Antibody Fv design against pyrroline-5-carboxylate reductase

Target, pyrroline-5-carboxylate reductase from Flavobacteriaceae (possibly one domain): MKVLVIGAGNMGLTYAEGMSKSKLLKKKNIMVLDKSEEKLQALHKIAHFDAFDALEDCVPKADIIFVAVKPYHAEDVFKSIQALVKPQQIIISIMQV

Starting Fv, numbered sequentially along each chain: VH: EVQLQQSGAELVRPGALVKLSCKASGFTFSRSIMHWVKQRPEQGLEWIGRIFIIIDNIIYDPKFQGKASITADTSSNTAYLQLSSLTSEDTAVYYCARPLDLISPFYLAYWGQGTSVTVSS VL: DIQMTQSPASLSVSVGETVTITCRASENIYNVLAWYQQKQGKSPQLLVYAASNLADGVPSRFSGSGSGTQYSLKINSLQSEDFGNYYCQHGDFLSPWTFGGGTKLEIK

Structure prediction before any mutation:
């Protein structure tokens, strides 16, 4: 099972860390996406999660997708992944709608 | 139609254990989140915990750590709440509840009918 | 953990009056707030989600408002079926959820 967290801010990383403590998930099964080069470099230094900067490289691989961006960005994220997602994928927003 | 059917009332002795059930229908149980809420007589609502079923990820309120155990059985579409070492403080109605949806997961739109647990000596 | 302070604890009003119930969070909750109605002997029912959105089937005389730490539920032109208990609630995905202490709404 593969999990994608879209957004590597403090909230997104907190959720990735919390989920890695589940008995069904390990850190190798958790992908994190952010478009910020600074946040991606921080993720690579941690070396715990698979880090991505492009939705097409990670969205199709995920079983569960957490949208961990602020509400005013969430609509854009949903639009951007619309062509990539499949019916069997579970999409969860962890910010208010 | 989303339905959450809870098990029947329980009358139990102090120190005993009880396991409450919440059978789900009208949605994909394995892809959902189930919450448990306690309400003592003439008192407010207390959140016990929740399970994200597909990853078996469980969170409890610290007040219920060691008291409550939340599980789910995807083969029977049933969530369970187990309460141990029962005391008079555990006398309450217990609800299972499901979020509105996974895009709006912080709001409990669907509730079971509740299970009354009475702990008496 | 975030605390939710709900007021008033009880309220006695007449049919046709307008009622406001308030909920204060101990910190900014970014509109992640629900309101529930519970009639005697029944399960809670979701009235409002995300501070201001009415749940399906909820009469338009109910409205939610607020931001930051201060939130309100307003009932215009109170009806006899509106008596009962009202609860606010905040939660997130990885932390314990918190209900307000409740407001008992009694019809005079």
């Amino acid at each position: 099972m593969k999990v994608l967290v879209i957004g590597a801010g403090n909230m997104g990383l907190t959720y990735a860390e919390g989920m890695s403590k589940s008995k069904l998930l390990k850190k190798k099964n958790i992908m994190v996406l952010d478009k910020s080069e600074e946040k991606l470099q921080a993720l690579h230094k941690i070396a715990h999660f698979d880090a991505f900067d492009a939705l097409e490289d990670c969205v199709p691989k995920a079983d569960i997708i957490f949208v961990a961006v602020k509400p005013y960005h969430a609509e854009d994220v949903f639009k951007s992944i619309q062509a990539l997602v499949k019916p069997q994928q579970i999409i969860i927003s962890i910010m208010q709608v | 139609e989303v339905q959450l059917q809870q098990s029947g009332a329980e009358l139990v002795r102090p120190g005993a254990l009880v396991k409450l059930s919440c059978k789900a229908s009208g949605f994909t149980f394995s892809r959902s989140i189930m919450h448990w809420v306690k309400q003592r007589p003439e008192q407010g609502l207390e959140w016990i915990g929740r399970i994200f079923i597909i990853i078996d990820n469980i969170i409890y309120d610290p007040k219920f750590q060691g008291k409550a155990s939340i599980t789910a059985d995807t083969s029977s579409n049933t969530a369970y709440l187990q309460l141990s070492s029962l005391t008079s403080e555990d006398t309450a109605v217990y609800y299972c509840a499901r979020p509105l949806d996974l895009i709006s997961p912080f709001y409990l739109a669907y509730w079971g009918q509740g299970t009354s647990v009475t702990v008496s000596s | 953990d975030i605390q939710m302070t709900q007021s008033p604890a009880s309220l006695s009003v007449s049919v046709g009056e307008t009622v406001t119930i308030t909920c204060r969070a101990s910190e900014n909750i970014y509109n992640v707030l629900a309101w529930y109605q519970q009639k005697q002997g029944k399960s809670p029912q979701l009235l409002v989600y995300a501070a201001s959105n009415l749940a399906d089937g909820v009469p338009s005389r109910f409205s939610g408002s607020g931001s930051g730490t201060q939130y309100s539920l307003k009932i215009n032109s109170l009806q006899s079926e509106d008596f009962g208990n009202y609860y606010c609630q905040h939660g997130d995905f990885l932390s314990p959820w918190t209900f307000g202490g409740g407001t008992k709404l009694e019809i005079k």

Nothing was assayed; all structures and effects on binding were predicted by a model.

Step 1. Heavy R31N with heavy D56M gave a large loss of predicted affinity against the starting design. In CDR-H1, R31 had hydrogen-bonded to the backbone of target Q88 and Q89 and rested on I90, while heavy D56 had formed a salt bridge with target K23. Both charges were removed, but the variant could not be placed reliably, leaving the cause unresolved.

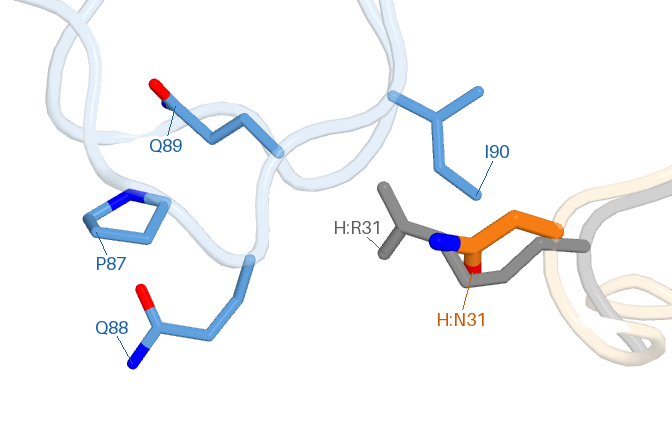
Heavy R31N near target Q88, Q89 and I90, with the old side chain gray, the new one orange and target residues blue. These views use one predicted model apiece and draw its polar contacts as dashes; the text follows the consensus of the predictions, so the two can differ.

Step 2. Heavy I55L with light A50G was a predicted improvement and became the working design. Position 55, in CDR-H2, traded a backbone hydrogen bond to target S22 for packing against M1 and I64, while keeping L25. Light 50 made no stable contact either way, so broader hydrophobic packing was a plausible, though not isolated, explanation.

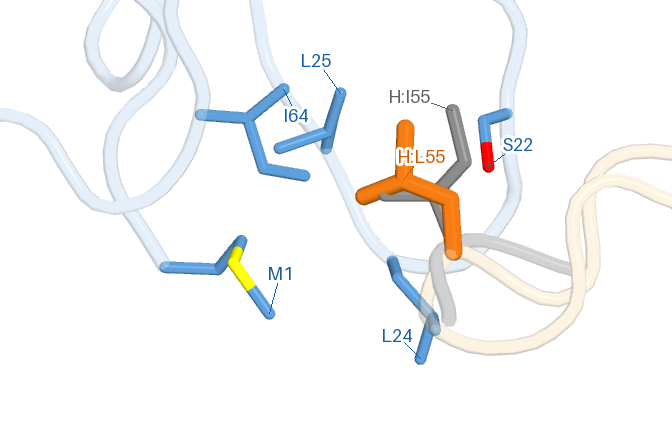
Heavy I55L among target M1, S22, L25 and I64.

Step 3. Given heavy R31L, light D92W and light L94I, the binder was expected to bind far worse, and no dependable pose emerged. In CDR-L3, D92 had grazed target Y15 and L94 had leaned on it. Leucine could not reproduce the arginine's side-chain hydrogen bonds, although any of the replacements might have contributed.

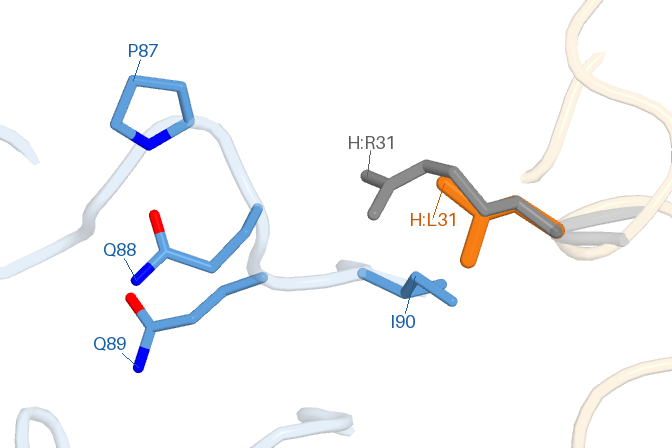
Heavy R31L, laid onto the earlier design's pose, beside target Q88, Q89 and I90.

Step 4. Heavy I54L with heavy D56A was modelled as a severe impairment. In CDR-H2, I54 had sat against target M1 and I90, whereas heavy D56 by now only brushed target L24. The variant's placement was too uncertain to reveal new contacts.

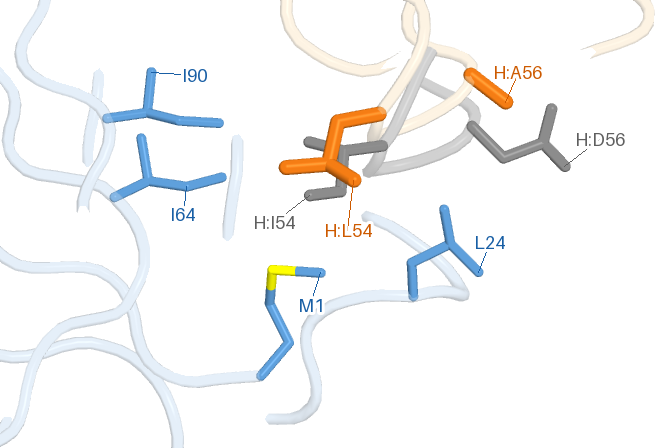
Heavy I54L and D56A with target M1, L24, I64 and I90.

Step 5. Were the binder to take on heavy R31Q, heavy D56Y and light F93M, the predicted result would be a large loss of binding. This removed both the hydrogen-bonding arginine and the CDR-L3 ring that had lain against target Y15 and F66. Without a credible pose, the effects could not be traced further.

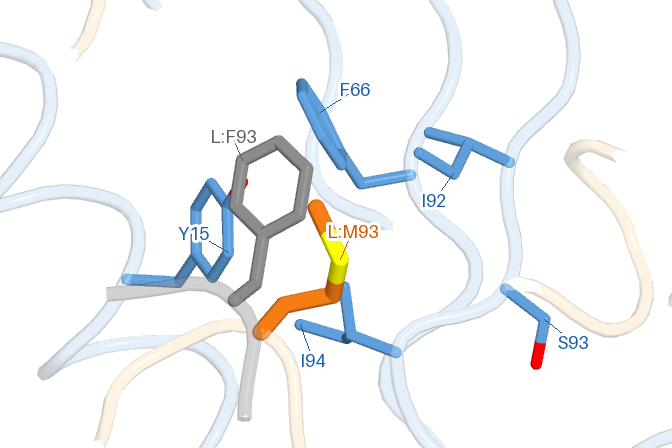
Light F93M near target Y15, F66 and I94.

Step 6. With heavy F106H, the binder was predicted to hold the target more firmly, and the replacement was kept. The CDR-H3 phenylalanine had packed against target I94; the smaller, more polar histidine only skimmed S93, I94 and M95. Neighbouring heavy P105 gained contact with target S93, so the loop may have settled better, but the contacts did not fully explain the gain.

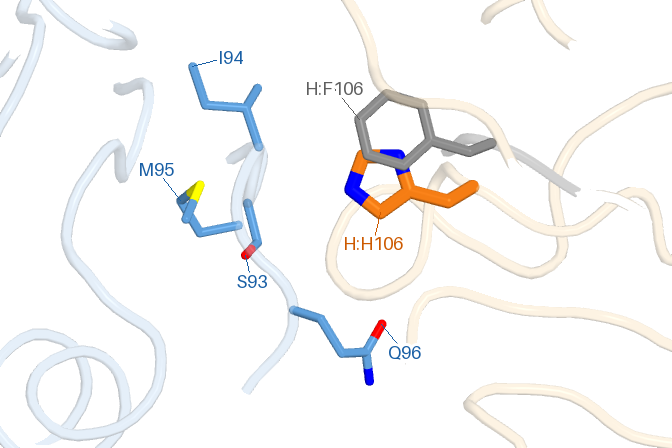
Heavy F106H beside target S93, I94 and M95.

Step 7. Heavy P105N left predicted affinity about level and was not adopted. Proline's packing against target S93 gave way to a hydrogen bond from asparagine to that residue's backbone, apparently an even trade.

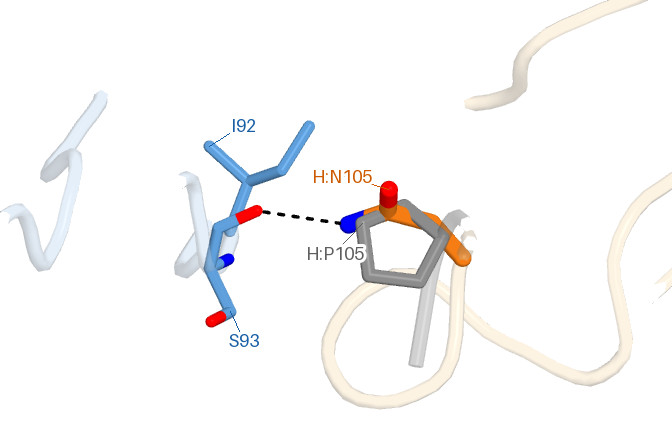
Heavy P105N with target I92 and S93.

Step 8. Heavy R31A, heavy L55I and light L94W amounted to a major predicted setback, with no trustworthy pose. Alanine removed the arginine's hydrogen-bonding group. Heavy L55 had contacted target L25 and I64, and light L94 had contacted target M11 and Y15, so several patches were altered at once.

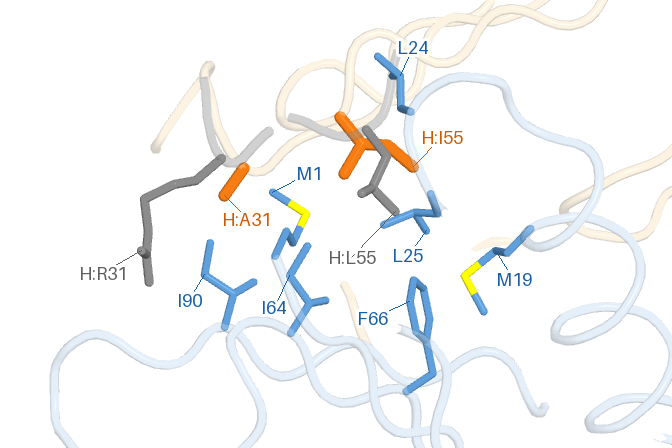
Heavy L55I and R31A with target M1, L25, I64 and I90.

Step 9. Given heavy I54F and light L94V, the binder was expected to bind worse. Phenylalanine kept target M1 and I90 and added I64, valine kept target M11 and Y15, and heavy L55 picked up target M1. The contacts did not explain the decline; touching more residues brought no net benefit.

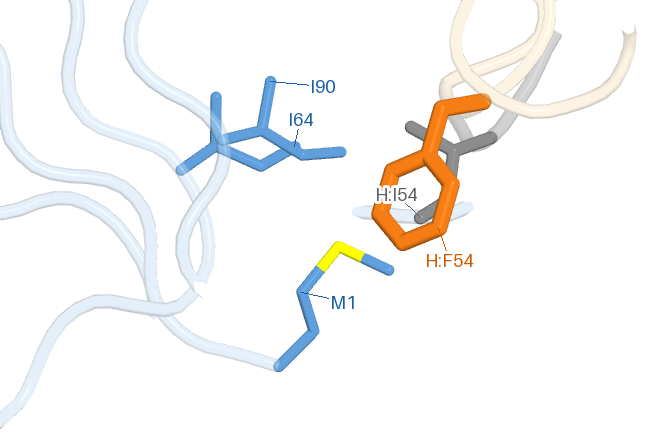
Heavy I54F among target M1, I64 and I90.

Step 10. Light Y30N with light F93V was computed to impair binding greatly. Valine retained target Y15 but lost F66 and I94, suggesting that it was too short to span the hydrophobic surface the ring had covered. Position 30, in CDR-L1, went from no lasting contact to a glancing one with target Q96.

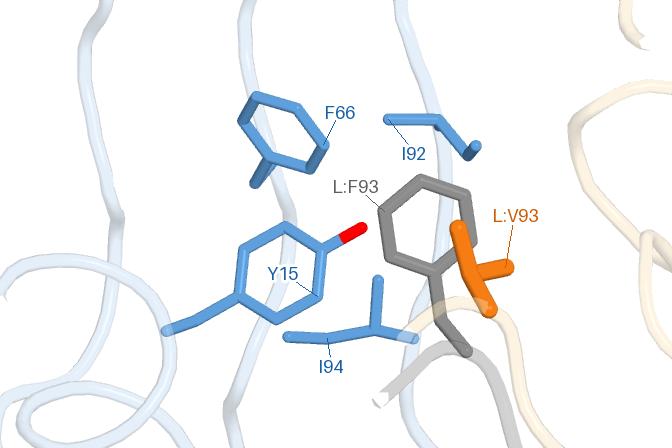
Light F93V near target Y15, F66 and I94.

Step 11. Had the binder taken on heavy P105I and H106F, predicted binding would have changed little, so the working design stood. Isoleucine met target I92 and I94 instead of S93, and the restored phenylalanine regained I94. Heavy R31 added a hydrogen bond to the backbone of target P87, while heavy I103 lost target I91. The new contacts may have offset the reversal of step 6.

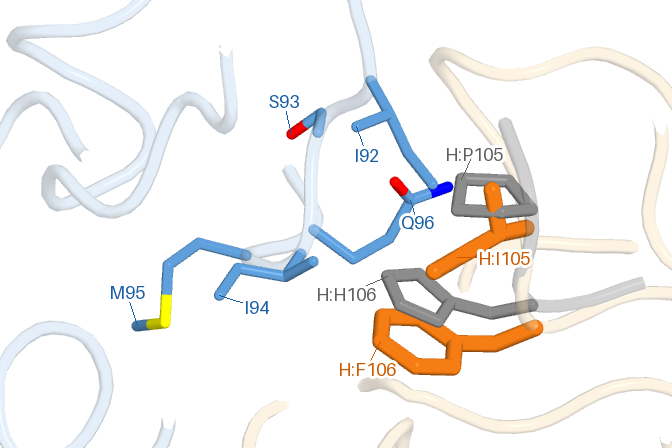
Heavy H106F and P105I along target I92, S93, I94 and M95.

Step 12. With heavy I54L alone, the binder held the target far less firmly in the model. Leucine kept target I90 but exchanged M1 for I64. Heavy L55 took up target M1, while heavy F52 lost target F66 and heavy I103 lost target I91. Since the two side chains are isomers, shape seemed to matter here beyond hydrophobicity.

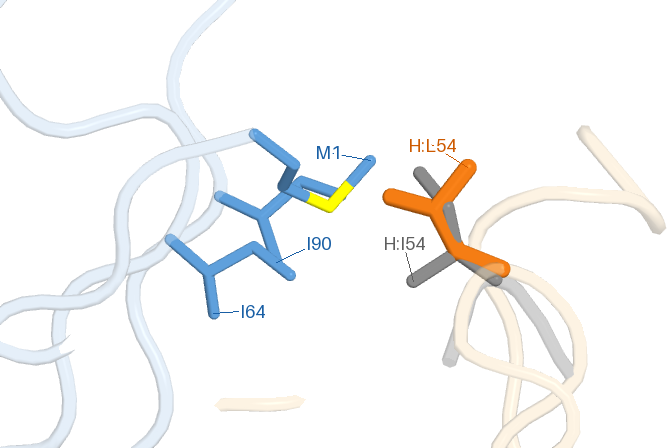
Heavy I54L among target M1, I64 and I90.

Step 13. Heavy L102Y lowered predicted affinity. In CDR-H3, leucine had packed against target I92 and made a backbone-to-backbone hydrogen bond with S93; tyrosine lost both and lay on I90. Heavy R31 also lost its bond to target Q89, and heavy I103 left target I91, though light H90 gained target M95. The bulkier side chain probably displaced the loop.

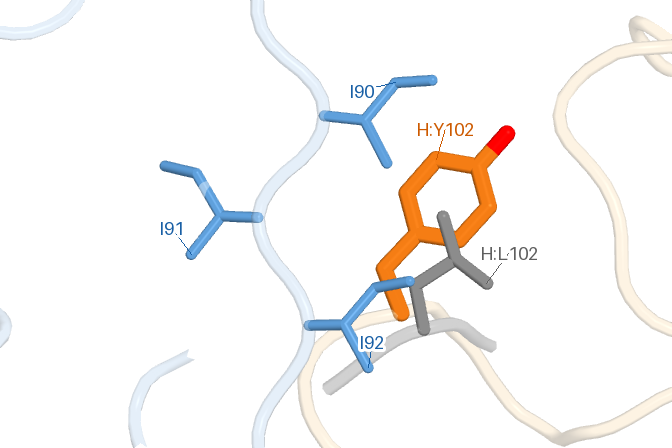
Heavy L102Y beside target I90, I91 and I92.

Step 14. Heavy L102F, light Y30S and light F93L were together a large predicted setback. Heavy F102 preserved the leucine's contacts and added target I90, while light S30 just reached target Q96. Light L93 packed against target Y15 and made a backbone hydrogen bond to it, but lost F66 and I94. That echoed step 10, making the missing ring a likely contributor.

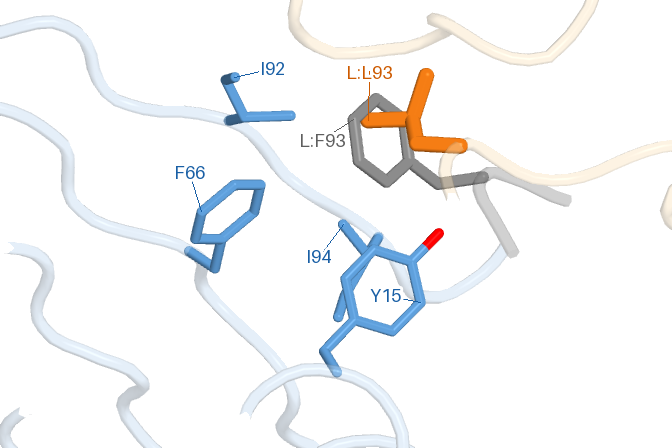
Light F93L near target Y15, F66 and I94.

Step 15. Given heavy L102M, the binder was expected to bind much as before, and leucine stayed. Flexible, nonpolar methionine maintained both the packing against target I92 and the backbone bond with S93. Heavy I103 again lost target I91, suggesting that this contact alone mattered little.

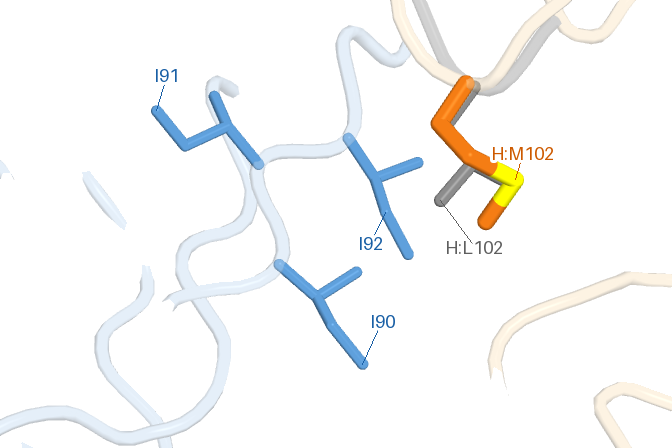
Heavy L102M beside target I90, I91 and I92.

Step 16. Heavy R31K with light F93L was a predicted impairment. Lysine kept the positive charge and the contact with target I90, but not the bonds to Q88 and Q89, which may require arginine's broad guanidinium group. Light L93 again engaged target Y15 without F66 or I94. Either loss could have been responsible.

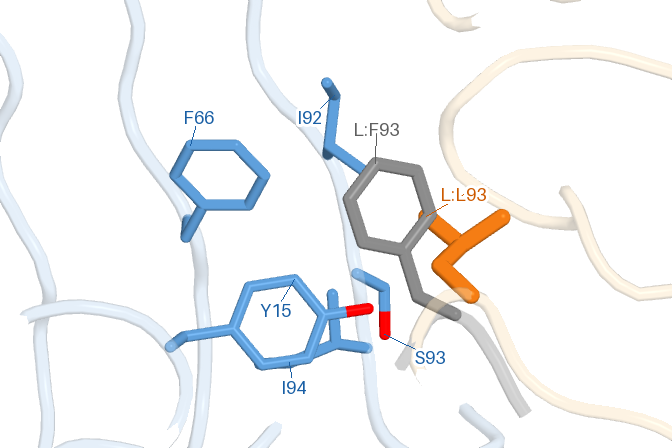
Light F93L with target Y15, F66, I92 and I94.

Step 17. When the binder took on heavy N57L, heavy P105N and light L94F, the predicted result was better binding, and all were carried forward. Heavy 57, previously without a stable contact, now reached target M19 from CDR-H2. Light F94 left target M11 and covered Y15, M19 and I94, while light F93 released Y15. Heavy N105 bonded to the backbone of target S93. Elsewhere, heavy L55 gained target V3, and light H90 and D92 engaged target M95. P105N alone had been neutral, which pointed toward the new hydrophobic packing without singling out a replacement.

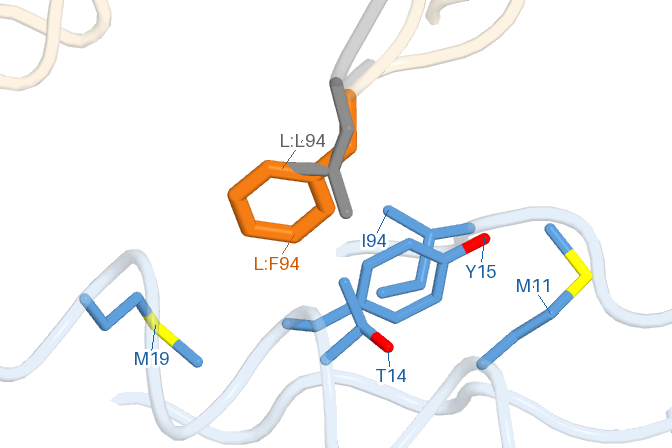
Light L94F among target M11, Y15, M19 and I94.

Step 18. With heavy R31M and light D92F, the binder was predicted to hold the target much less firmly. Methionine kept target I90 but lost the bonds to Q88 and Q89. Phenylalanine packed against target M95 and V97 but gave up the aspartate's bond to the M95 backbone, and light H90 lost M95 too. Nonpolar contact seemed a poor substitute for these hydrogen bonds.

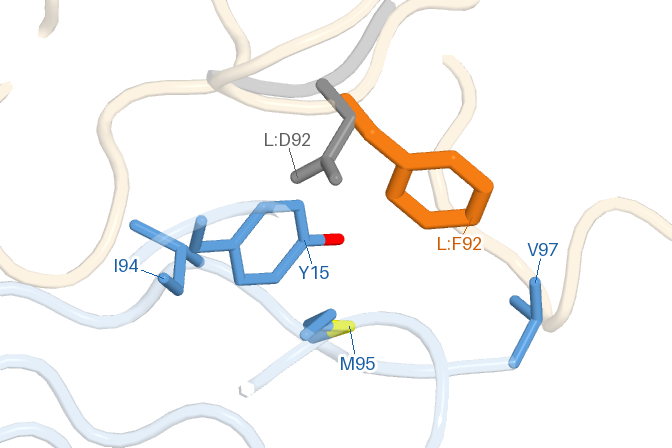
Light D92F near target I94, M95 and V97.

The best design came from step 17 and carried heavy I55L, N57L, P105N and F106H with light A50G and L94F. It was predicted to bind far better than the start, with moderate confidence in the modelled interface.

Final sequence: VH: EVQLQQSGAELVRPGALVKLSCKASGFTFSRSIMHWVKQRPEQGLEWIGRIFIILDLIIYDPKFQGKASITADTSSNTAYLQLSSLTSEDTAVYYCARPLDLISNHYLAYWGQGTSVTVSS VL: DIQMTQSPASLSVSVGETVTITCRASENIYNVLAWYQQKQGKSPQLLVYGASNLADGVPSRFSGSGSGTQYSLKINSLQSEDFGNYYCQHGDFFSPWTFGGGTKLEIK

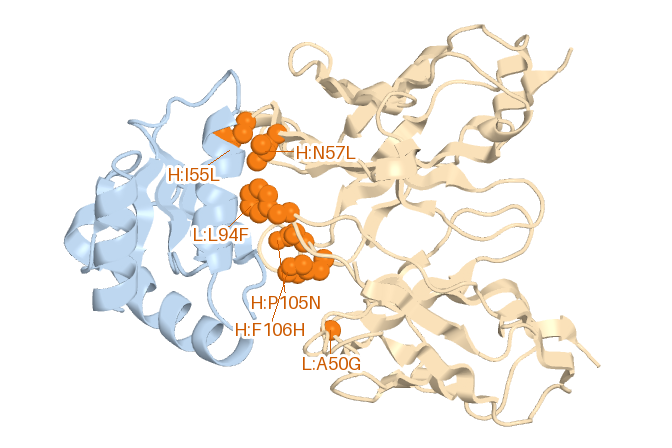
The final complex, with the target pale blue, the binder pale orange and side chains that differ from the start as orange spheres.

The predictions favored a binder that covered the target's hydrophobic strands and adjoining helix while hydrogen-bonding to exposed backbone. In CDR-H2, that meant an aromatic F52 against target I64 and F66, isoleucine at heavy 54 against target M1 and I90, and leucines at heavy 55 and 57 reaching target V3, L25, I64 and M19. Aromatic rings at light 93 and 94 covered target F66, I94, Y15 and M19. In CDR-H3, leucine or methionine at 102 suited target I92 and preserved backbone pairing with S93, while heavy I103 lay against target F78 and I91. Histidine was preferred to phenylalanine at heavy 106, at least beside proline.

The favored polar side chains were heavy R31 and light D92, bonded to the backbone of target Q88 and Q89 and of M95 respectively, with heavy N105 an optional partner for target S93. Every variant that replaced heavy R31, light D92 or light F93 fared worse, although none of those was changed alone. The predictions argued against giving up those residues and, most directly, against leucine at heavy 54 or tyrosine at heavy 102.